# Reading a nanobody interface with a DUF695 protein

A glutamate sits on a β-strand of the target, a DUF695 domain-containing protein from Pseudomonadota, placing a negative charge in a site shared with leucines, valines and tyrosines. A binder here meets charged and greasy groups side by side.

The target sequence is: MAQAEDTWTVGKMNIMGKPVIYKFMSQLPDITIQKKLPWLTVISWKYDGSTNNGMPVSSDNKQMIALEDGLEEISGEESIYLPAYTATGNDLKEFVFYISDRDAFIDKLNESLSSHSSYPIEINFYKDEEWSDLTKLLYDFKGS

The starting binder, a nanobody of 112 residues, is: EVQLVESGGGLVQAGGSLRLSCVASGIPFISGYNAWYRQPPGNERDWVATIVNSDPSYADSVKGRFTVSRDNAKNTLYLQMNSLEPEDTATYYCWDFRRDIWGQGTLVTVSS

Backbone model:
């Protein structure tokens, strides 16, 4: 299997007057990959950004990096998941994926995080067969 | 195309109830961070209620009377409004944090 495109872009938006920092895939993957991954998966972490203009304080950020490292270790699973972007700002951190199967993803996530402490996260799944969420994000940053 | 569509507004007598719905089309509710705002006639948009994941918050003026909820399977945000008062008269908007998008609004008129 050829190596997938892994170029990432960093961008900033202002939402309700506060910065939100995105790190996202620079382009959509091939359409055949998109069709295998119909589930938009959002791992979200509500934090207290009130003292830092909506951004996480250092202690929260260190834990978020630890979680991100664990998420990145779900390797070799392109047929099961593909990381799409992260968003940080306005009291919310999101790790966003497109995945093939919800139960399989949860199993892999639990395996990867088995040695980690608990994180204050919620996981939500949304059907997005057209990859409209990442497409909109790419469009928004091309227009700015 | 990404849209939020509110419904359920209308004319109601003081003391009555309404349930507003907001359905997302073209995108899911992906952040779990959604809100209701309202714009009384001739005034600025005021915050009403927010839900982040499973955690709702309310403006003081609506606490105990309004309940925000979300059904992620139906991609729908709700606002249950009870004990309505004339000062609740406004166009109600749903908002999605992820893309900073608003619906077109649904008018609620509470007669005395």
């Amino acid at each position: 299997m050829a190596q997938a495109e892994d170029t990432w872009t960093v961008g900033k938006m202002n939402i309700m007057g506060k910065p939100v920092i995105y790190k996202f895939m620079s382009q959509l993957p091939d359409i055949t990959i998109q069709k295998k991954l119909p589930w938009l998966t959002v791992i979200s972490w509500k934090y207290d950004g009130s003292t830092n203009n909506g951004m996480p304080v250092s202690s929260d950020n260190k834990q978020m990096i630890a979680l991100e490292d664990g998420l990145e270790e779900i390797s070799g699973e392109e047929s099961i998941y593909l990381p799409a972007y992260t968003a940080t700002g306005n009291d919310l951190k999101e790790f966003v994926f497109y995945i093939s199967d919800r139960d399989a993803f949860i199993d892999k996530l639990n395996e990867s995080l088995s040695s980690h402490s608990s994180y204050p996260i919620e996981i939500n799944f949304y059907k997005d067969e057209e990859w409209s969420d990442l497409t909109k994000l790419l469009y928004d940053f091309k227009g700015s | 195309e990404v849209q939020l569509v509110e419904s359920g507004g209308g004319l109601v007598q003081a003391g009555g109830s309404l349930r507003l719905s907001c359905v997302a089309s073209g995108i899911p509710f992906i952040s779990g961070y959604n809100a209701w705002y309202r714009q009384p006639p001739g005034n600025e948009r005021d915050w009403v209620a927010t839900i982040v994941n499973s955690d709702p918050s309310y403006a003081d003026s609506v606490k105990g009377r309004f309940t925000v909820s979300r059904d992620n399977a139906k991609n729908t945000l709700y606002l249950q409004m009870n004990s309505l008062e004339p000062e609740d008269t406004a166009t109600y908007y749903c908002w999605d944090f992820r893309r900073d998008i608003w619906g077109q609004g649904t008018l609620v008129t509470v007669s005395s």

Residues are numbered sequentially along each chain, without an antibody numbering scheme. All structures and effects on binding come from a structure prediction model, so they are plausible estimates rather than measurements.

The glutamate is target E94, and it begins in a salt bridge with R98 in the binder's CDR3 loop. CDR1 lies against target L40, L92 and Y126, while CDR2 meets a polar patch of target S44, K46 and E122. Each trial mutates the parent sequence, the best binder design so far, and is judged against it.

## Trial 1: S31→N/D55→Y/R98→A

With S31→N/D55→Y/R98→A, one mutation in each CDR, the design is less likely to bind, by the model. Binder S31 only grazes the target, but D55 forms a salt bridge with target K46, and R98 pairs with target E94 and D133. The variant cannot be placed reliably. Losing both charges is a plausible cause, though the three effects cannot be separated.

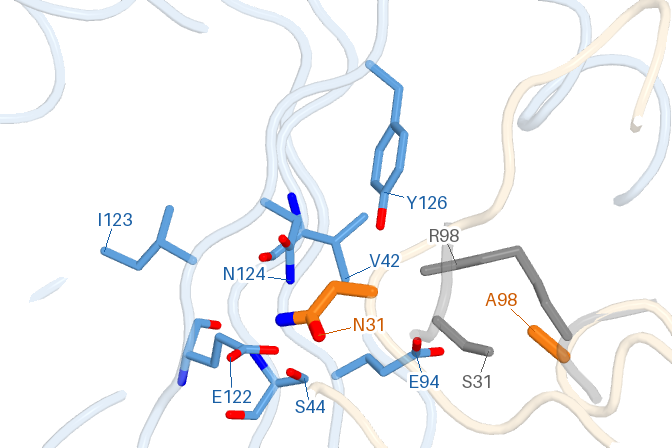
R98→A and S31→N are overlaid on the parent pose near target V42, E94 and Y126, with old side chains gray, new ones orange and target residues blue. The close-ups each come from a single predicted structure, whose polar contacts are dashed; a bond that most other predictions lack is treated as absent in the text.

## Trial 2: N53→G

N53→G, in CDR2, lowers the predicted likelihood of binding. The asparagine hydrogen-bonds to target S44 and rests against target E122, and without it the model finds no dependable pose. Glycine removes the amide and frees the backbone, and either change could unsettle the loop.

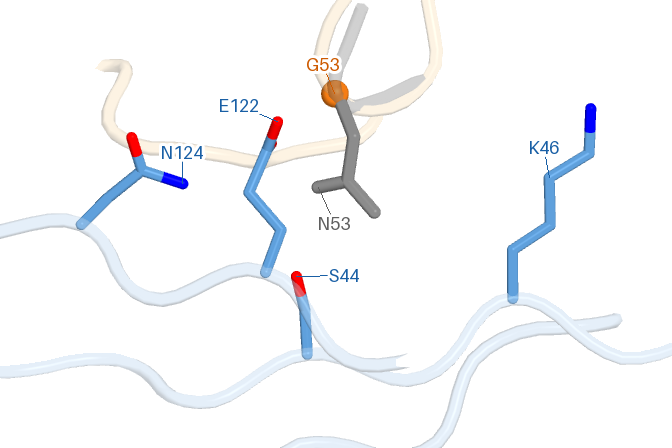
N53→G is overlaid on the parent pose beside target S44, K46 and E122.

## Trial 3: F97→Y/R98→S/D100→F

The CDR3 mutations F97→Y/R98→S/D100→F give a design the model considers less likely to bind. In the parent, F97 nestles among target I15, V20, N90 and L92, R98 holds its salt bridges, and D100 touches target I15. The new contacts are uncertain. As in trial 1, a short, neutral residue at 98 may leave target E94 without a partner.

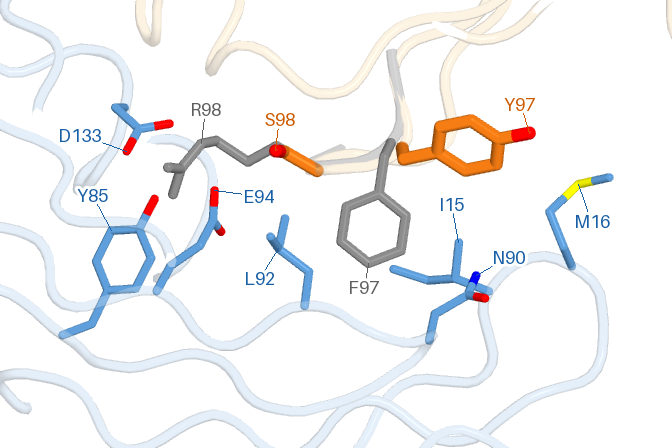
F97→Y and R98→S are overlaid on the parent pose among target I15, N90, L92 and E94.

## Trial 4: F29→Y/Y33→G/D100→N

F29→Y/Y33→G/D100→N makes the nanobody far more likely to bind, by the model. In CDR1, F29 makes a backbone hydrogen bond to target Y126, whereas Y29 lies against target L40, V42 and Y126 and hydrogen-bonds to target Y85. A ring with a hydroxyl seems suited to this greasy patch with a polar rim. Binder G33 keeps only a trace of the old tyrosine's contact with target L92, and N100 in CDR3 touches target I15 as the aspartate does.

The pose also shifts. Binder I27 reaches target K136, P28 trades target Y126 for D128 and D133, and I30 leaves target L40 and Y126. No single mutation can take the credit, and all three enter the parent sequence.

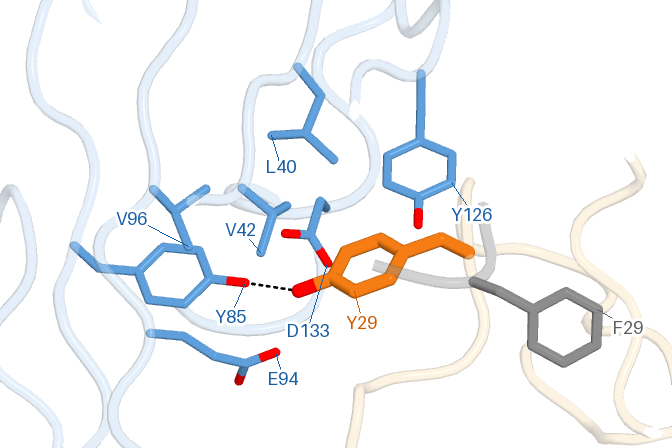
F29→Y is shown with target L40, V42, Y85 and Y126.

## Trial 5: G32→A/V52→G

After G32→A/V52→G, predicted binding is far less likely. G32 in CDR1 only brushes target L92 and E94, while V52 in CDR2 fits against target K46, D91 and L92. No trustworthy pose emerges. Removing the valine probably leaves a gap, but this trial alone cannot exclude an effect of the alanine.

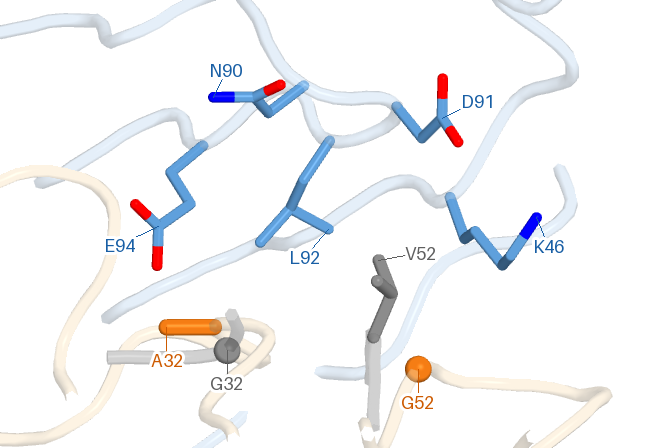
V52→G and G32→A are overlaid on the parent pose near target K46, D91, L92 and E94.

## Trial 6: Y29→F/S31→R/N53→D

The model rates Y29→F/S31→R/N53→D far less likely to bind. Phenylalanine lacks the hydroxyl with which binder Y29 can bond to target Y85, and arginine adds bulk where S31 just reaches target E94. Aspartate at 53 replaces the neutral partner of target S44 and may be repelled by target E122. These are inferences from the parent, since the variant's placement is unreliable.

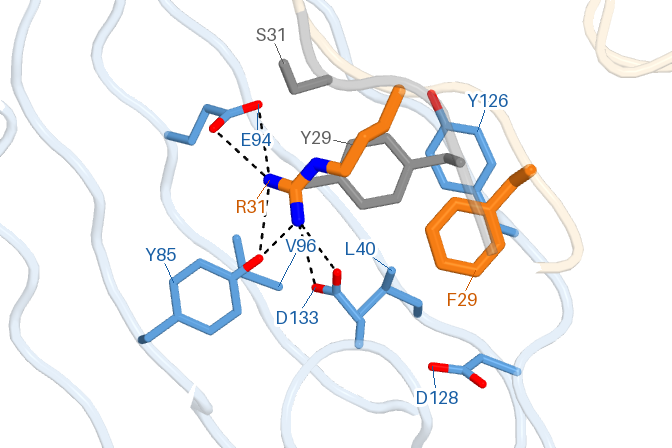
Y29→F and S31→R are shown with target L40, Y85, E94 and Y126.

## Trial 7: P28→S/N53→E/N100→Y

P28→S/N53→E/N100→Y sharply reduces the modelled chance of binding. In CDR1, P28 leans on target L40, D128 and D133, but serine finds no lasting partner. Neither does glutamate at 53, which gives up target S44, L92 and E122. The nanobody adopts a different pose, with Y100 hydrogen-bonding to target E68 in place of the old contact with I15. That new bond apparently cannot make up for the lost arrangement.

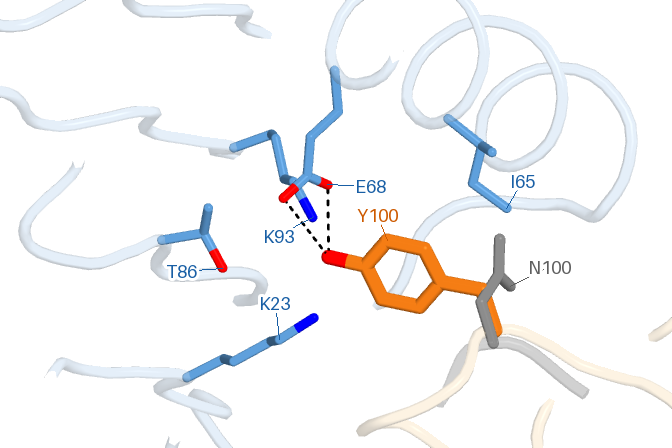
N100→Y is shown near target I65, E68 and K93, with the parent binder overlaid on the new pose.

## Trial 8: S31→Y/G33→D

Mutating CDR1 with S31→Y/G33→D leaves the design far less likely to bind, by the model. Binder S31 and G33 make only glancing contact with target E94 and L92, respectively, and the variant has no credible pose. Such faint contacts explain little, though the ring may crowd the interface, or the new charge may sit poorly beside the leucine.

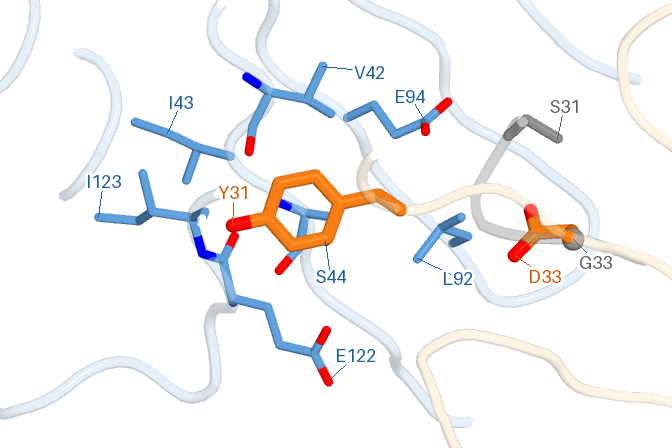
S31→Y and G33→D are overlaid on the parent pose near target V42, S44, L92 and E94.

## Trial 9: Y29→P/S31→D

With Y29→P/S31→D, binding is predicted to be less likely. Proline keeps none of the tyrosine's contacts with target L40, V42, Y85 and Y126. The pose changes, and binder position 31 now skims target V10 instead of E94. Losing the ring, constraining the backbone and bringing an acid near E94 could each contribute.

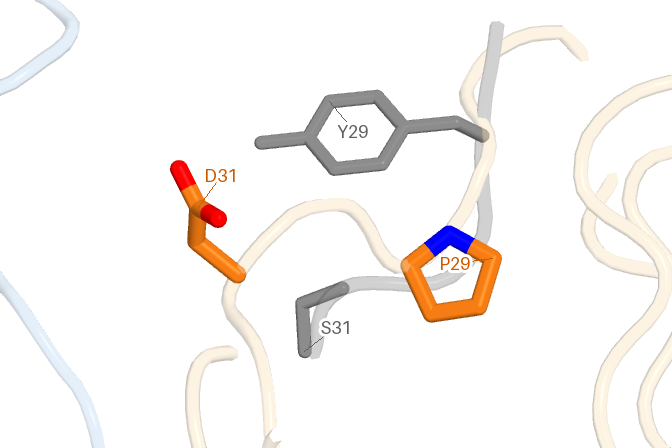
Y29→P and S31→D are shown with the parent binder overlaid on the new pose, where no target residue is near enough to draw.

## Trial 10: R98→H

The single CDR3 mutation R98→H makes the design far more likely to bind, by the model. In the current parent, R98 forms a salt bridge with target E94 and hydrogen-bonds to the target backbone at A87, G89 and L92. Histidine keeps the bonds to G89 and L92, along with a bond from its own backbone to target Y22. It exchanges the salt bridge for a hydrogen bond and fits against target V20, A87, L92 and E94.

Elsewhere, binder G32 gains a backbone hydrogen bond to target E94, and binder Y37 and I101 meet target M16 and K136, respectively. A compact polar ring appears to suit this pocket better than a long, charged chain. H98 joins the parent sequence.

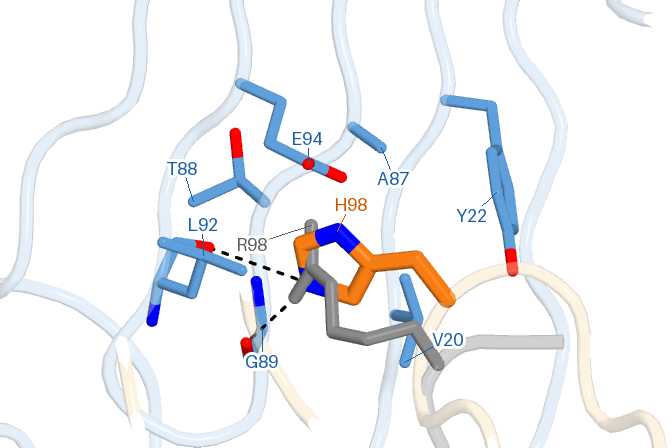
R98→H is shown among target V20, Y22, A87, G89, L92 and E94.

## Trial 11: G26→A/G33→D/F97→Y

For G26→A/G33→D/F97→Y, the computed likelihood of binding falls steeply. The CDR1 glycines G26 and G33 lightly touch target S132 and L92, respectively, and F97 in CDR3 rests on target N90. The model cannot settle on a pose. Both D33 and Y97 have appeared in earlier unfavorable combinations, which makes them suspects without isolating either.

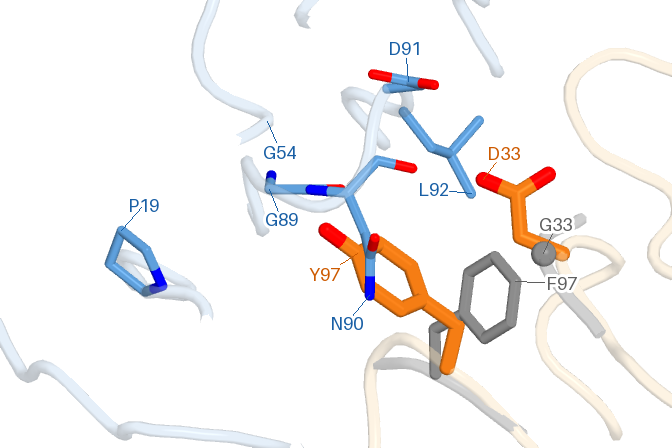
F97→Y and G33→D are overlaid on the parent pose beside target G89, N90, D91 and L92.

## Trial 12: Y29→F/H98→R

Y29→F/H98→R restores two starting residues, and the model finds the result far less likely to bind. F29 merely grazes target Y126, where Y29 engages target L40, V42 and Y126. R98 regains the salt bridge with target E94 but lacks histidine's bonds to the target backbone. Binder P28 and I30 move onto target Y126 and S31 bonds to target N124, while G32 loses its bond to E94. The salt bridge seems a poor exchange for the close fit at both mutated positions.

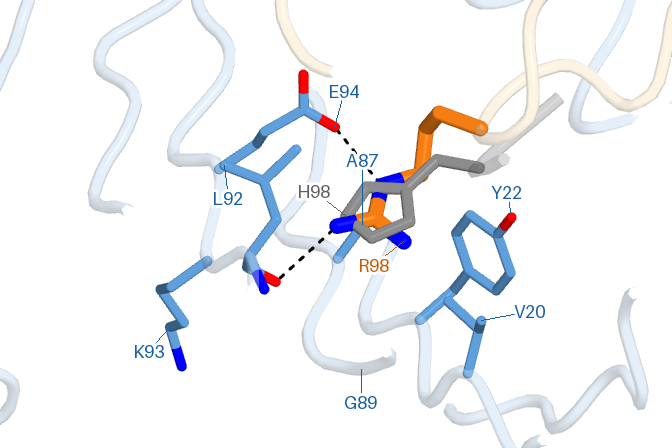
H98→R is shown with target V20, Y22, G89, L92 and E94.

## Trial 13: S31→M/G32→A

With S31→M/G32→A in CDR1, the nanobody is more likely to bind, by the model. Where serine hardly reaches target E94, methionine lies against target L40 and Y126. Alanine gives up glycine's backbone bond to E94 and touches target L92. Binder P28, Y29 and F97 gain contacts with target Y126, D133 and L92, respectively, while V2 and I27 release target K136.

Added nonpolar contact plausibly explains the gain, and both mutations enter the parent sequence. Since alanine is tolerated here, V52→G looks the likelier cause in trial 5, although the backgrounds differ.

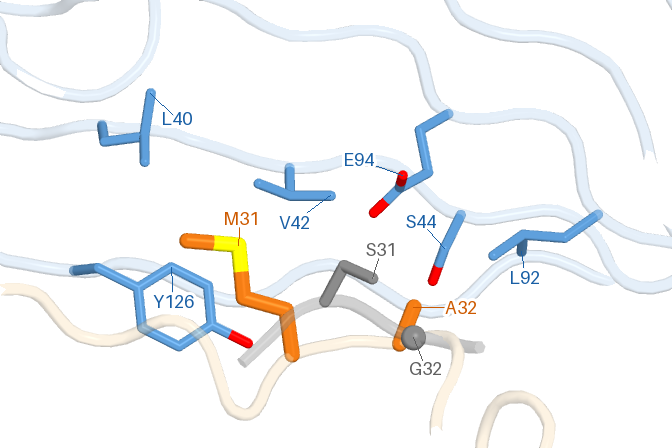
S31→M and G32→A are shown with target L40, L92, E94 and Y126.

## Trial 14: H98→R

On its own, H98→R makes predicted binding far less likely. The parent's histidine is surrounded by target V20, A87, T88, L92 and E94, and the arginine variant has no convincing placement. This mirrors trial 10 and suggests that fit and hydrogen-bond geometry matter more here than a full positive charge.

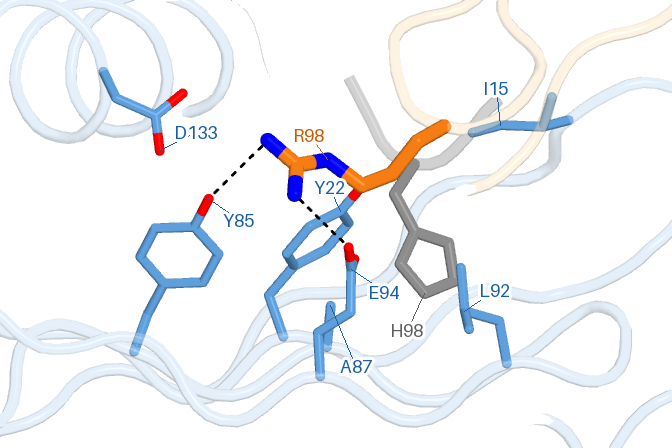
H98→R is shown near target Y22, Y85, A87, E94 and D133.

## Trial 15: H98→V/N100→V

The CDR3 variant H98→V/N100→V is far less likely to bind, by the model. Valine cannot reproduce histidine's side-chain hydrogen bonds to target G89, L92 and E94, which is probably the larger loss. With the pose uncertain, it is unclear whether V100 could keep asparagine's contact with target I15.

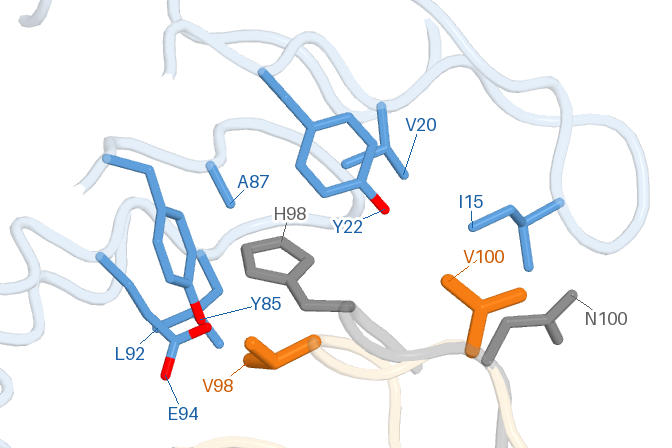
H98→V and N100→V are overlaid on the parent pose near target I15, V20, L92 and E94.

## Trial 16: I27→N/A32→Q/F97→H

I27→N/A32→Q/F97→H brings a large drop in the modelled likelihood of binding. In CDR1, I27 touches target S132 and A32 touches target L92, while F97 in CDR3 covers target N90 and L92. No reliable complex is predicted. All three replacements are more polar, and two may strip the target leucine of its nonpolar neighbors.

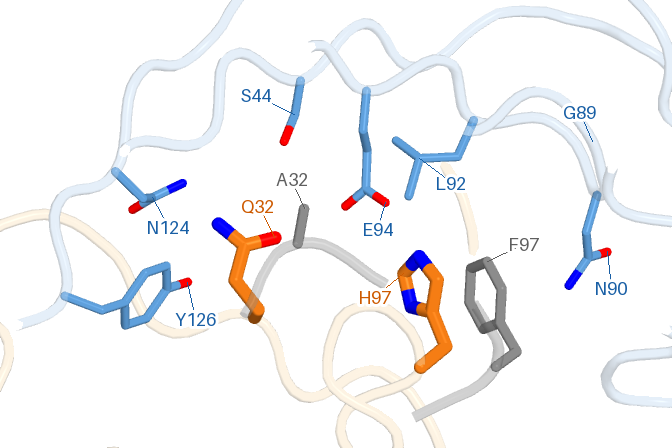
F97→H and A32→Q are shown with target N90, L92 and E94.

## What this target wants from a binder

The best design comes from trial 13 and carries F29→Y/S31→M/G32→A/Y33→G/R98→H/D100→N. By the model it is far more likely to bind than the start, and its interface is predicted with confidence.

Its sequence is: EVQLVESGGGLVQAGGSLRLSCVASGIPYIMAGNAWYRQPPGNERDWVATIVNSDPSYADSVKGRFTVSRDNAKNTLYLQMNSLEPEDTATYYCWDFHRNIWGQGTLVTVSS

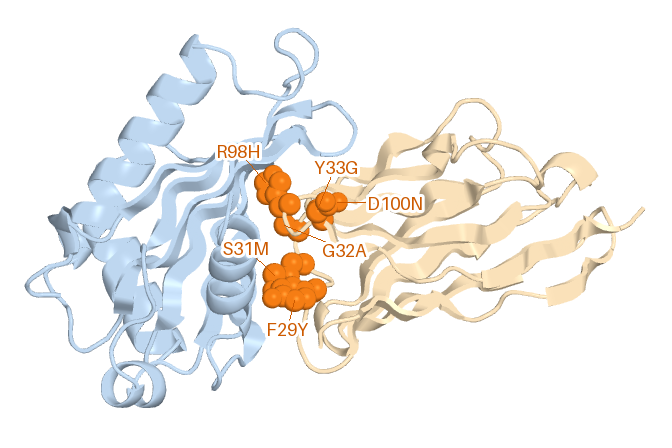
The whole final complex shows the target in pale blue, the binder in pale orange and the side chains that differ from the start as orange spheres.

The predictions most clearly favor histidine at binder position 98, where it fits between target V20, A87 and L92 while hydrogen-bonding to target E94 and the nearby backbone. Single mutations in both directions prefer it to arginine. Alanine, serine and valine appear there only in unfavorable combinations.

In CDR1, the favored set is tyrosine at 29, flexible nonpolar methionine at 31, and small residues at 32 and 33, although these come from grouped mutations. In the final pose M31 covers target L40 and Y126, while Y29 now hydrogen-bonds to target D133 and the backbone of S132. Nonpolar binder residues A32, V52 and F97 gather around target L92.

At the polar patch, the predictions favor keeping the neutral amide of binder N53 beside target S44 and E122, and the best design retains D55 opposite target K46. They argue against glycine at 53 and, less directly, against glycine at 52, acidic residues at 31, 33 or 53, replacing Y29, and more polar side chains at 32 and 97.